The target is the TetR transcriptional regulator CgmR-like C-terminal domain-containing protein from Gammaproteobacteria.

Target sequence: MHNATDTPLLQAANDDLAAHTIVANLHRAILHRMDRDSQAHGRFSRAYIAELFDIGRTISPACRPHQVDSEWITARRSWLDTVLREHPLDRRDAQLTAARHAADGFLLRACVLGCDATPEAATERVRDALIAMTRPTH

Starting minibinder: MKVTKEIAEDYARQYLFAKNEEDKKEAALKLLLFVIVMSGYPDSEIAKAISKLVNLVENSDDLDEIIESYKDDFKKILSS

The two are predicted to dock like this:
């Protein structure tokens, strides 16, 4: 059932609910990736990066970044701060932290420019490079 | 490009008002990684640029100097 009411208060409540649903879906997807990832080092950060790039690939050019950004970004940041307490190696490692922040940046870039502004091959090369940064050094 | 400037300014405020050095380092990383991402580095150079930044932040006691060293990249994202 689609809510068509445009009152500012109802719109704000609807946007907040949508943001929390997106975060819940993100969390579930990350847990699924982690469950299938046998490398404990960087496992959370690797899953996080992969999901953010998948989300970025589907952002419509018609999506208004500032409306989605404020509620979605706030909800995601609060959630991430909480969940990282359960992943202390990912939380404390500077390279894992930088890789996650770079993925955040590329998601925001997709929100601003649209998912079609950058060739898919270039986006995949960056995704693979960030994921490689999450693996143990030999 | 107003959204890009607003994000950069928000991250800069987080850097300026960080309560401790650990939070200040993470805020500097977040700000400069956003600048690297938005300033148009070639895709083949992104991982190297990120690794360089991590080394700079982890090995320096002067985060302001590191941020100043990226001023041309800031100009690129703020002028568009």
């Amino acid at each position: 059932m689609h809510n068509a009411t445009d009152t500012p208060l109802l719109q704000a409540a609807n946007d907040d609910l949508a943001a929390h649903t997106i975060v819940a879906n993100l969390h579930r997807a990350i847990l699924h990736r982690m469950d299938r990832d046998s490398q404990a080092h960087g496992r959370f950060s690797r899953a996080y990066i992969a999901e953010l790039f998948d989300i970025g690939r589907t952002i419509s050019p018609a999506c208004r970044p500032h409306q989605v950004d404020s509620e979605w970004i706030t909800a995601r940041r609060s959630w991430l701060d909480t969940v990282l307490r359960e992943h202390p190696l990912d939380r404390r490692d500077a390279q894992l932290t930088a890789a996650r922040h770079a993925a955040d940046g590329f998601l925001l870039r997709a929100c601003v420019l649209g998912c079609d502004a950058t060739p898919e091959a270039a986006t995949e090369r960056v995704r693979d490079a960030l994921i490689a940064m999450t693996r143990p050094t030999h | 490009m107003k959204v890009t400037k607003e994000i950069a300014e928000d991250y800069a405020r987080q850097y300026l008002f960080a309560k401790n050095e650990e939070d200040k380092k993470e805020a500097a990383l977040k700000l400069l990684l956003f600048v690297i991402v938005m300033s148009g580095y070639p895709d083949s150079e992104i991982a190297k640029a990120i690794s360089k930044l991590v080394n700079l932040v982890e090995n320096s006691d002067d985060l302001d100097e590191i941020i100043e060293s990226y001023k041309d990249d800031f100009k690129k994202i703020l002028s568009s």

All structures and outcomes described here were predicted by computation, and none was measured.

## Trial 1: Asp10Trp and Glu58Trp

In the starting design, the first reference, binder Asp10 grazed target Arg77 and binder Glu58 rested against target Ala94. With both changed to tryptophan, predicted binding was greatly reduced. No reliable pose emerged, so added bulk or lost charge at either site could have been responsible.

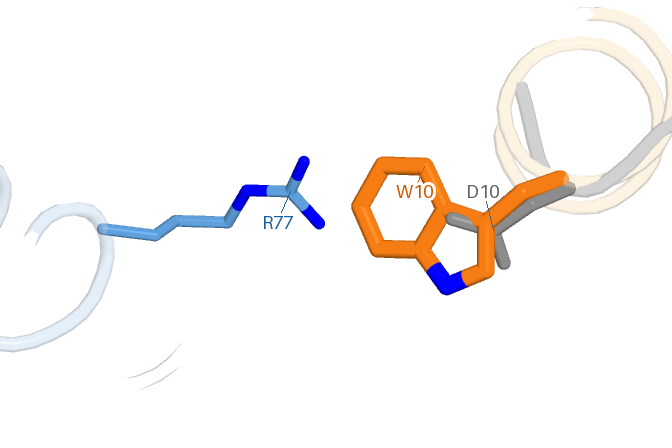
Asp10Trp overlaid on the reference pose near target Arg77, with the old side chain gray, the new one orange and target residues blue. In every panel, a dashed line is a polar contact in that particular model; the text counts only contacts that most of the models share.

## Trial 2: Val3Lys

Binder Val3, which leaned on target Val112, became lysine. Computed binding went down sharply, leaving no dependable pose. A charged side chain probably suited this small hydrophobic contact poorly.

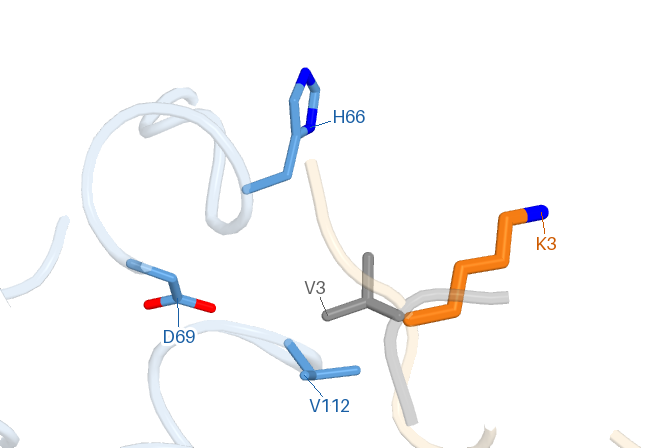
Val3Lys overlaid on the reference pose, with target His66, Asp69 and Val112.

## Trial 3: Glu26Gln

Binder Glu26 touched target Thr97 and hydrogen-bonded to target His101. The glutamine variant was predicted to bind far worse and could not be placed with confidence. Since glutamine is nearly the same size, the negative charge may have mattered in this reference.

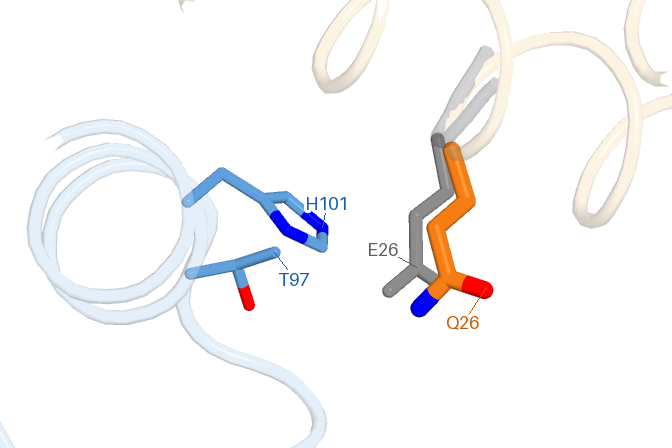
Glu26Gln overlaid on the reference pose, with target Thr97 and His101.

## Trial 4: Tyr11Leu and Glu26Asp

Leucine replaced binder Tyr11, which brushed target Arg77 and Leu108, while aspartate replaced binder Glu26 beside target His101. The pair came out far behind in the prediction, without a trustworthy pose. The shorter acid may have lacked reach, though losing the aromatic ring could also have hurt.

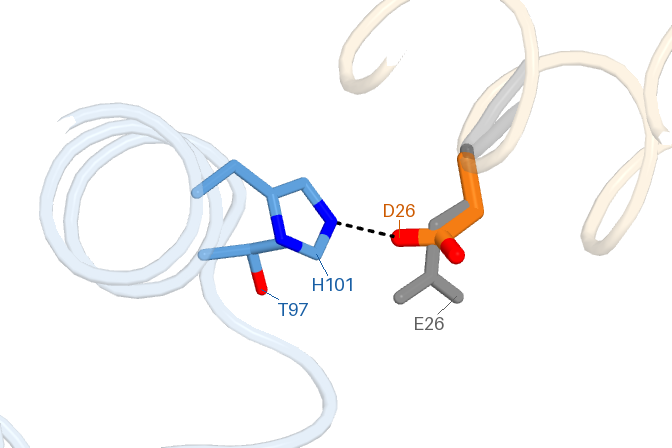
Glu26Asp beside target Thr97 and His101.

## Trial 5: Val37Met

Binder Val37, seated against target Gly105, Phe106 and Arg109, became methionine. This change was expected to reduce affinity greatly, and the pose became uncertain. Glycine lets a neighboring helix approach closely, which may have left little room for a longer side chain.

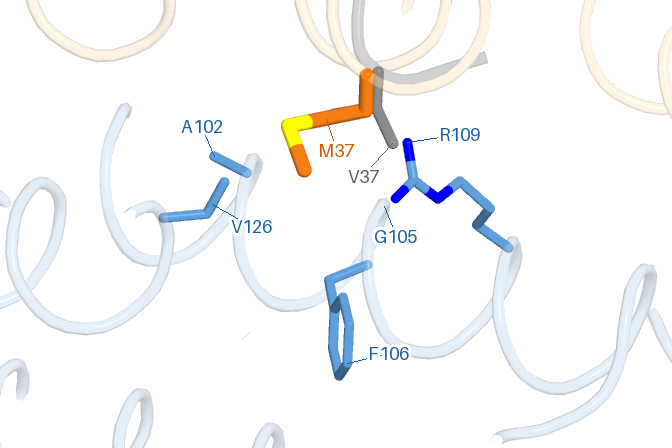
Val37Met among target Ala102, Gly105, Phe106 and Arg109.

## Trial 6: Ser44Asp

Ser44, on the binder's third helix, had no consistent target partner. With aspartate there, predicted binding was improved, and the variant became the reference.

Binder Asp44 formed a salt bridge with target Arg125. Its neighbor Asp43 gained a salt bridge to target Arg109, a hydrogen bond to target Thr123 and contact with target Val126, which binder Ile46 stopped touching. Pairing two acids with two arginines probably anchored this end of the helix.

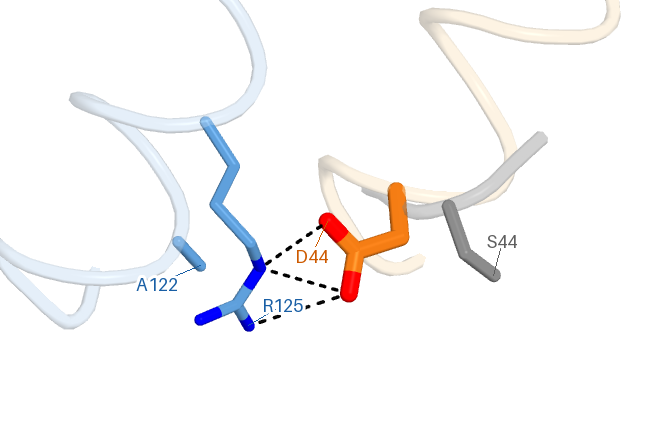
Ser44Asp with target Ala122 and Arg125.

## Trial 7: Leu33Val and Lys48Glu

Binder Leu33, lying against target Ala98 and His101, became valine, and binder Lys48, without a regular contact, became glutamate. The variant came out ahead in the prediction, and both changes joined Asp44 in the reference.

Val33 kept both contacts and added target Ala102, while Glu48 remained unengaged. Binder Leu29 and Val37 reached target Ala94 and Ala102, respectively, and binder Glu26 lost its hold on target Thr97 and His101. Target Arg77 gained a salt bridge with binder Asp10 and no longer sat near the like charge of binder Lys30. The smaller valine may have let the helix settle closer, but its effect was not separated from the charge reversal.

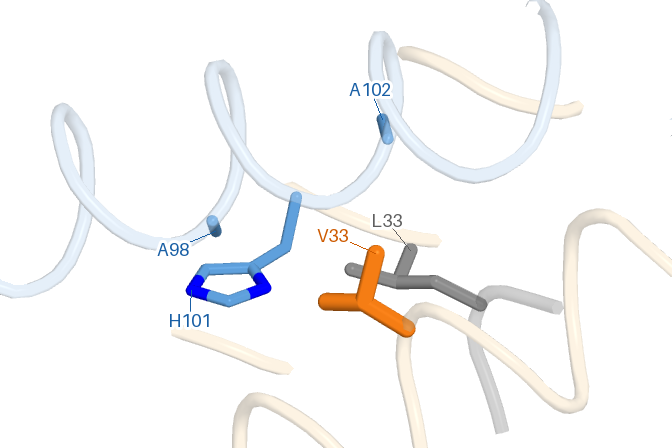
Leu33Val with target Ala98, His101 and Ala102.

## Trial 8: Lys30Leu and Asp44Ile

Hydrophobic residues replaced binder Lys30, which touched target His101, and binder Asp44, the partner of target Arg125. Computed binding went down steeply. Leu30 still met the histidine, but Ile44 found no partner, and binder Asp10 lost its bridge to target Arg77. Removing the Asp44 salt bridge was a plausible cause, though not an isolated one.

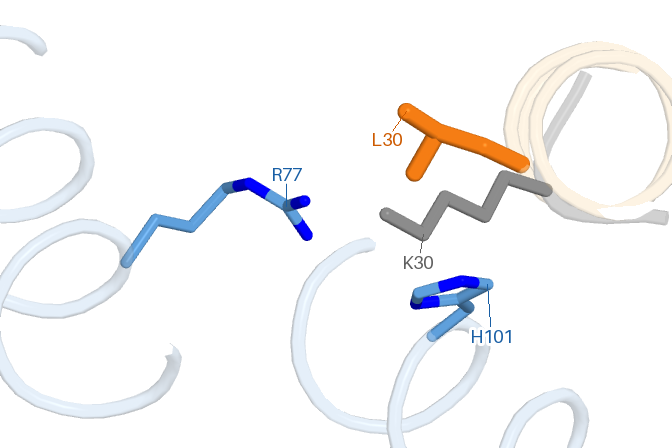
Lys30Leu with target Arg77 and His101.

## Trial 9: Val37Trp and Met38Val

Tryptophan replaced binder Val37 over target Ala102, Gly105 and Phe106, and valine replaced binder Met38 against target Leu108 and Arg109. The variant was predicted to bind much worse.

Trp37 reached as far as target Phe53 and Val126, but the pose shifted and Val38 made no lasting contact. Binder Asp43 lost its bridge to target Arg109, and binder Leu29 and Ile46 each lost a contact. The large ring may have gained its partners by displacing the rest of the interface, with the shortened neighbor possibly contributing.

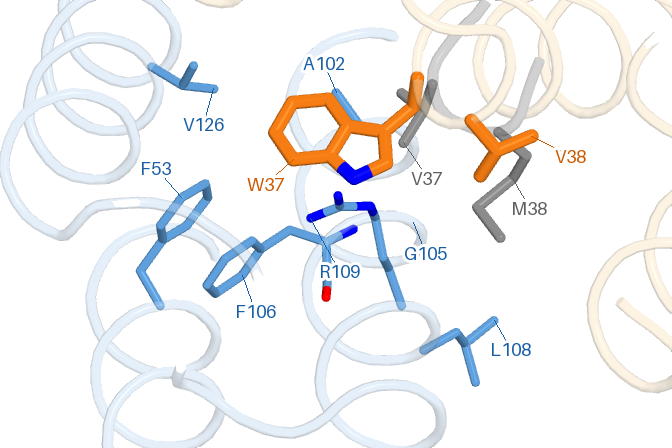
Val37Trp and Met38Val with target Phe53, Gly105, Phe106, Leu108 and Arg109.

## Trial 10: Asp23Gln and Leu29Phe

Binder Asp23, which had no stable contact, became glutamine, and binder Leu29, on target Ala94 and Ala98, became phenylalanine. Predicted binding was strongly reduced.

Phe29 touched the same alanines. Farther along, binder Val37 gained a backbone hydrogen bond to target Arg109 but left target Ala102, binder Met38 left target Leu108, and binder Asp44 lost its salt bridge. The ring may have wedged the helices apart, although an effect of the lost acid could not be excluded.

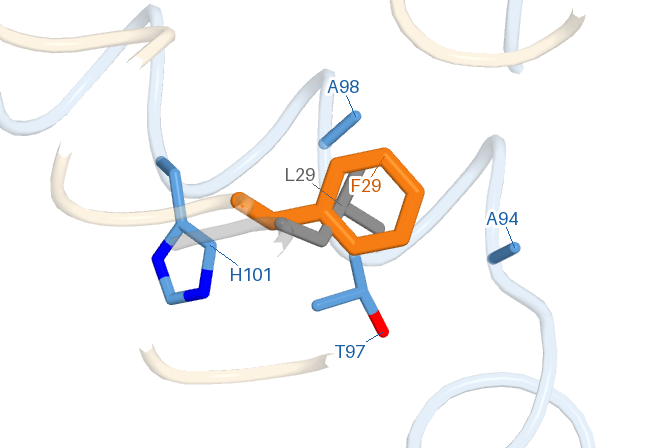
Leu29Phe with target Ala94, Thr97, Ala98 and His101.

## Trial 11: Glu22Asp and Glu26Asn

Binder Glu22 and Glu26, neither steadily touching the target at this stage, became aspartate and asparagine. Predicted binding was essentially unchanged, and the reference stayed. Asp22 remained free, and Asn26 only skimmed target Thr97. Position 26 had apparently become more tolerant once its contacts lapsed in trial 7.

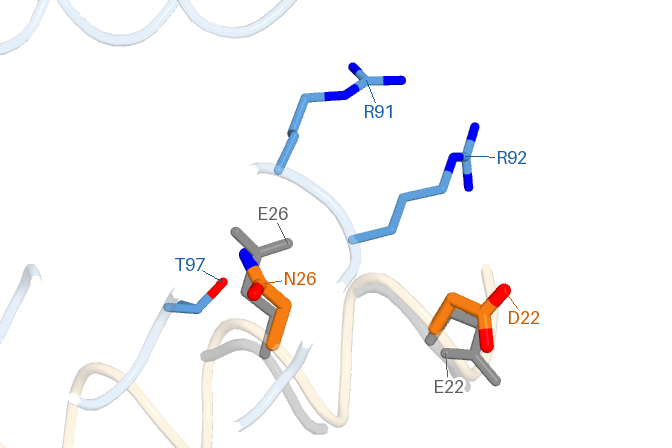
Glu26Asn and Glu22Asp with target Arg91, Arg92 and Thr97.

## Trial 12: Lys30Ser and Ile50Val

Binder Lys30, against target His101, was shortened to serine, and binder Ile50, against target Ala98 and Met133, to valine. Computed binding stayed about level, and neither change was kept. Both residues retained their partners, and Ser30 added a hydrogen bond to the histidine, while binder Asp43 lost contact with target Val126. Smaller side chains seemed sufficient here.

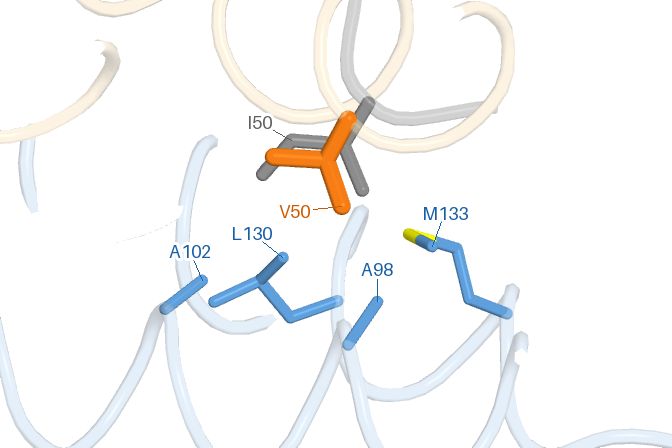
Ile50Val with target Ala98, Ala102, Leu130 and Met133.

## Trial 13: Glu22Asp and Val54Leu

The unengaged binder Glu22 again became aspartate, while binder Val54, touching target Ala94 and Gln95, became leucine. The pair was expected to reduce affinity substantially. Leu54 added target Ala98, but binder Ala47 and Glu58 parted from target Ala129 and Ala94, respectively. As Glu22Asp had been tolerated in trial 11, crowding by leucine was the likelier cause.

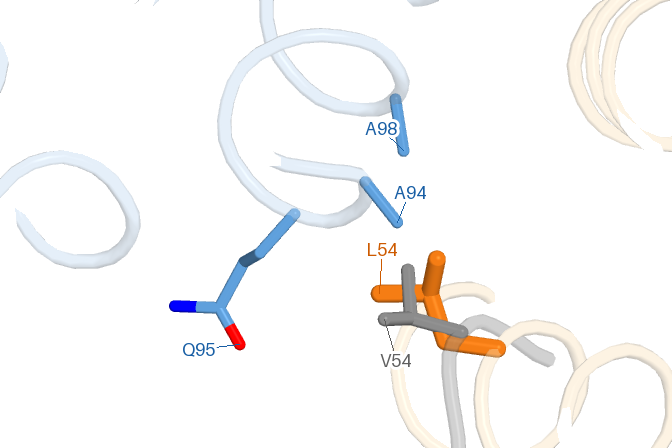
Val54Leu with target Ala94, Gln95 and Ala98.

## Trial 14: Met38His and Ser51Lys

Histidine replaced binder Met38 beside target Leu108 and Arg109, and lysine replaced binder Ser51, which just reached target Gln95 and Met133. The variant was predicted to bind better and became the reference.

His38 kept both partners and added target Gly105, while Lys51 lay against target Met133. The flat ring and lysine's long hydrocarbon stem may each have covered the surface better. Binder Asp10 lost its salt bridge to target Arg77, suggesting that this pairing was dispensable.

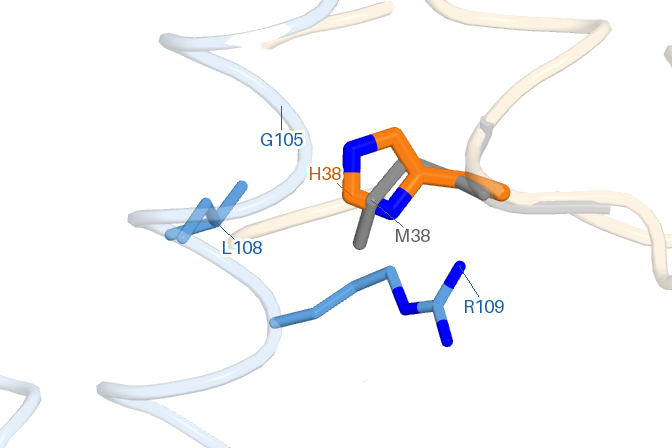
Met38His with target Gly105, Leu108 and Arg109.

## Trial 15: Gln14Glu

Binder Gln14, which had no persistent target contact, became glutamate. The variant came out roughly even in the prediction and was not carried forward. Glu14 was also unpaired, probably too distant to matter, and a new hydrogen bond from binder Tyr11 to target His101 brought no evident benefit.

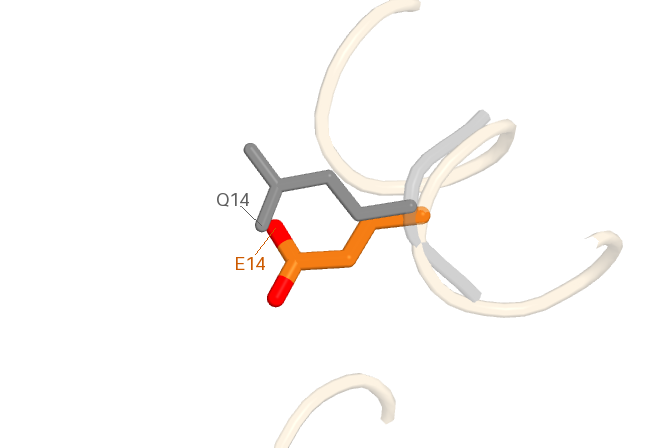
Gln14Glu, with no target residue near enough to draw.

## Trial 16: Val37Tyr and Val54Ser

Binder Val37, on target Ala102, Gly105 and Phe106, became tyrosine, and binder Val54, on target Ala94 and Gln95, became serine. Computed binding went far down.

Both kept their partners, and Tyr37 added target Arg109. Despite some gains elsewhere, binder Leu29, His38 and Ile46 lost target Ala98, Gly105 and Phe106, respectively. Excess bulk at position 37 would fit the methionine and tryptophan results, though the polar serine may have shared responsibility.

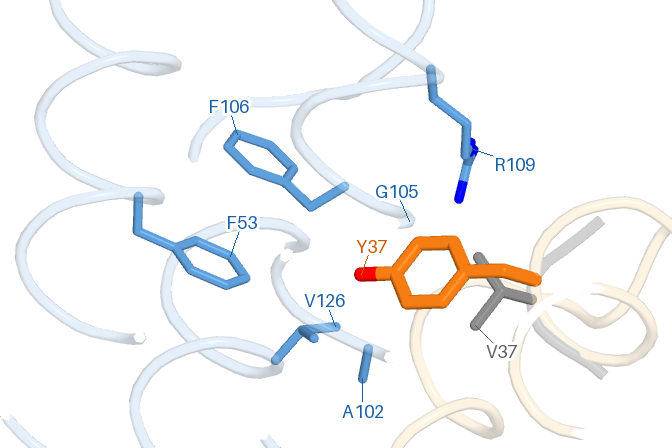
Val37Tyr with target Ala102, Gly105, Phe106 and Arg109.

## Trial 17: Val33Met and Asp43Glu

Methionine replaced binder Val33 against target Ala98, His101 and Ala102. Glutamate replaced binder Asp43, which touched target Phe106 and Val126 and bridged to target Arg109. The variant came out far behind in the prediction. Either longer side chain might have overfilled its site, but without a credible pose there were no contacts to explain the result.

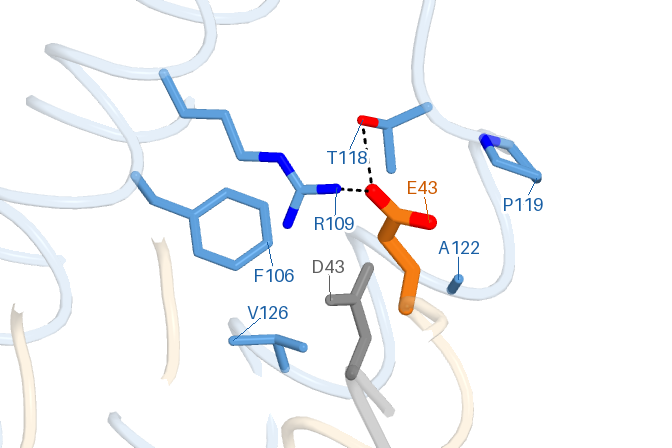
Asp43Glu with target Phe106, Arg109, Ala122 and Val126.

## What the predictions favored

The best design came from trial 14. Carrying Leu33Val, Met38His, Ser44Asp, Lys48Glu and Ser51Lys, it was predicted to bind far better than the start, with a confidently modelled interface.

Final minibinder: MKVTKEIAEDYARQYLFAKNEEDKKEAALKLLVFVIVHSGYPDDEIAEAIKKLVNLVENSDDLDEIIESYKDDFKKILSS

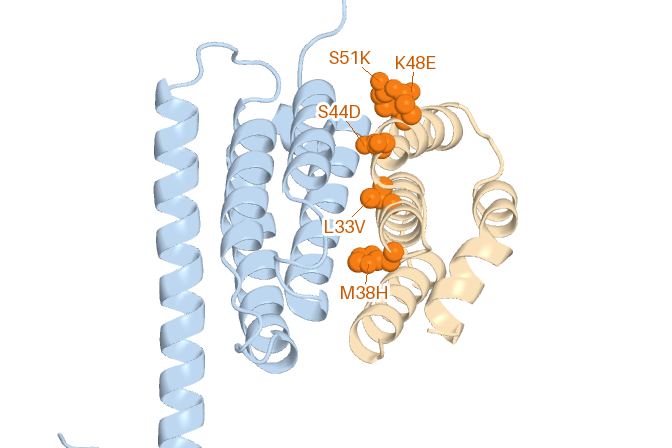
The final complex, with the target pale blue, the binder pale orange and side chains that differ from the start as orange spheres.

The predictions favored compact hydrophobic side chains against the target's row of small residues, Ala94, Ala98, Ala102 and Gly105. Binder Leu29, Val33, Val37, Ile50 and Val54 covered this strip. Around it, binder Phe34 and His38 laid rings against target Leu108, binder Ile46 met target Phe106, and the long binder Lys51 reached target Met133. Short acids were favored at binder positions 43 and 44, opposite target Arg109 and Arg125.

The main thing to avoid was extra bulk along the strip: every variant enlarging binder position 29, 33, 37 or 54 was predicted to bind far worse, although only Val37Met was tested alone. The predictions also argued against lysine at binder position 3 and, less directly, against giving up either aspartate's salt bridge.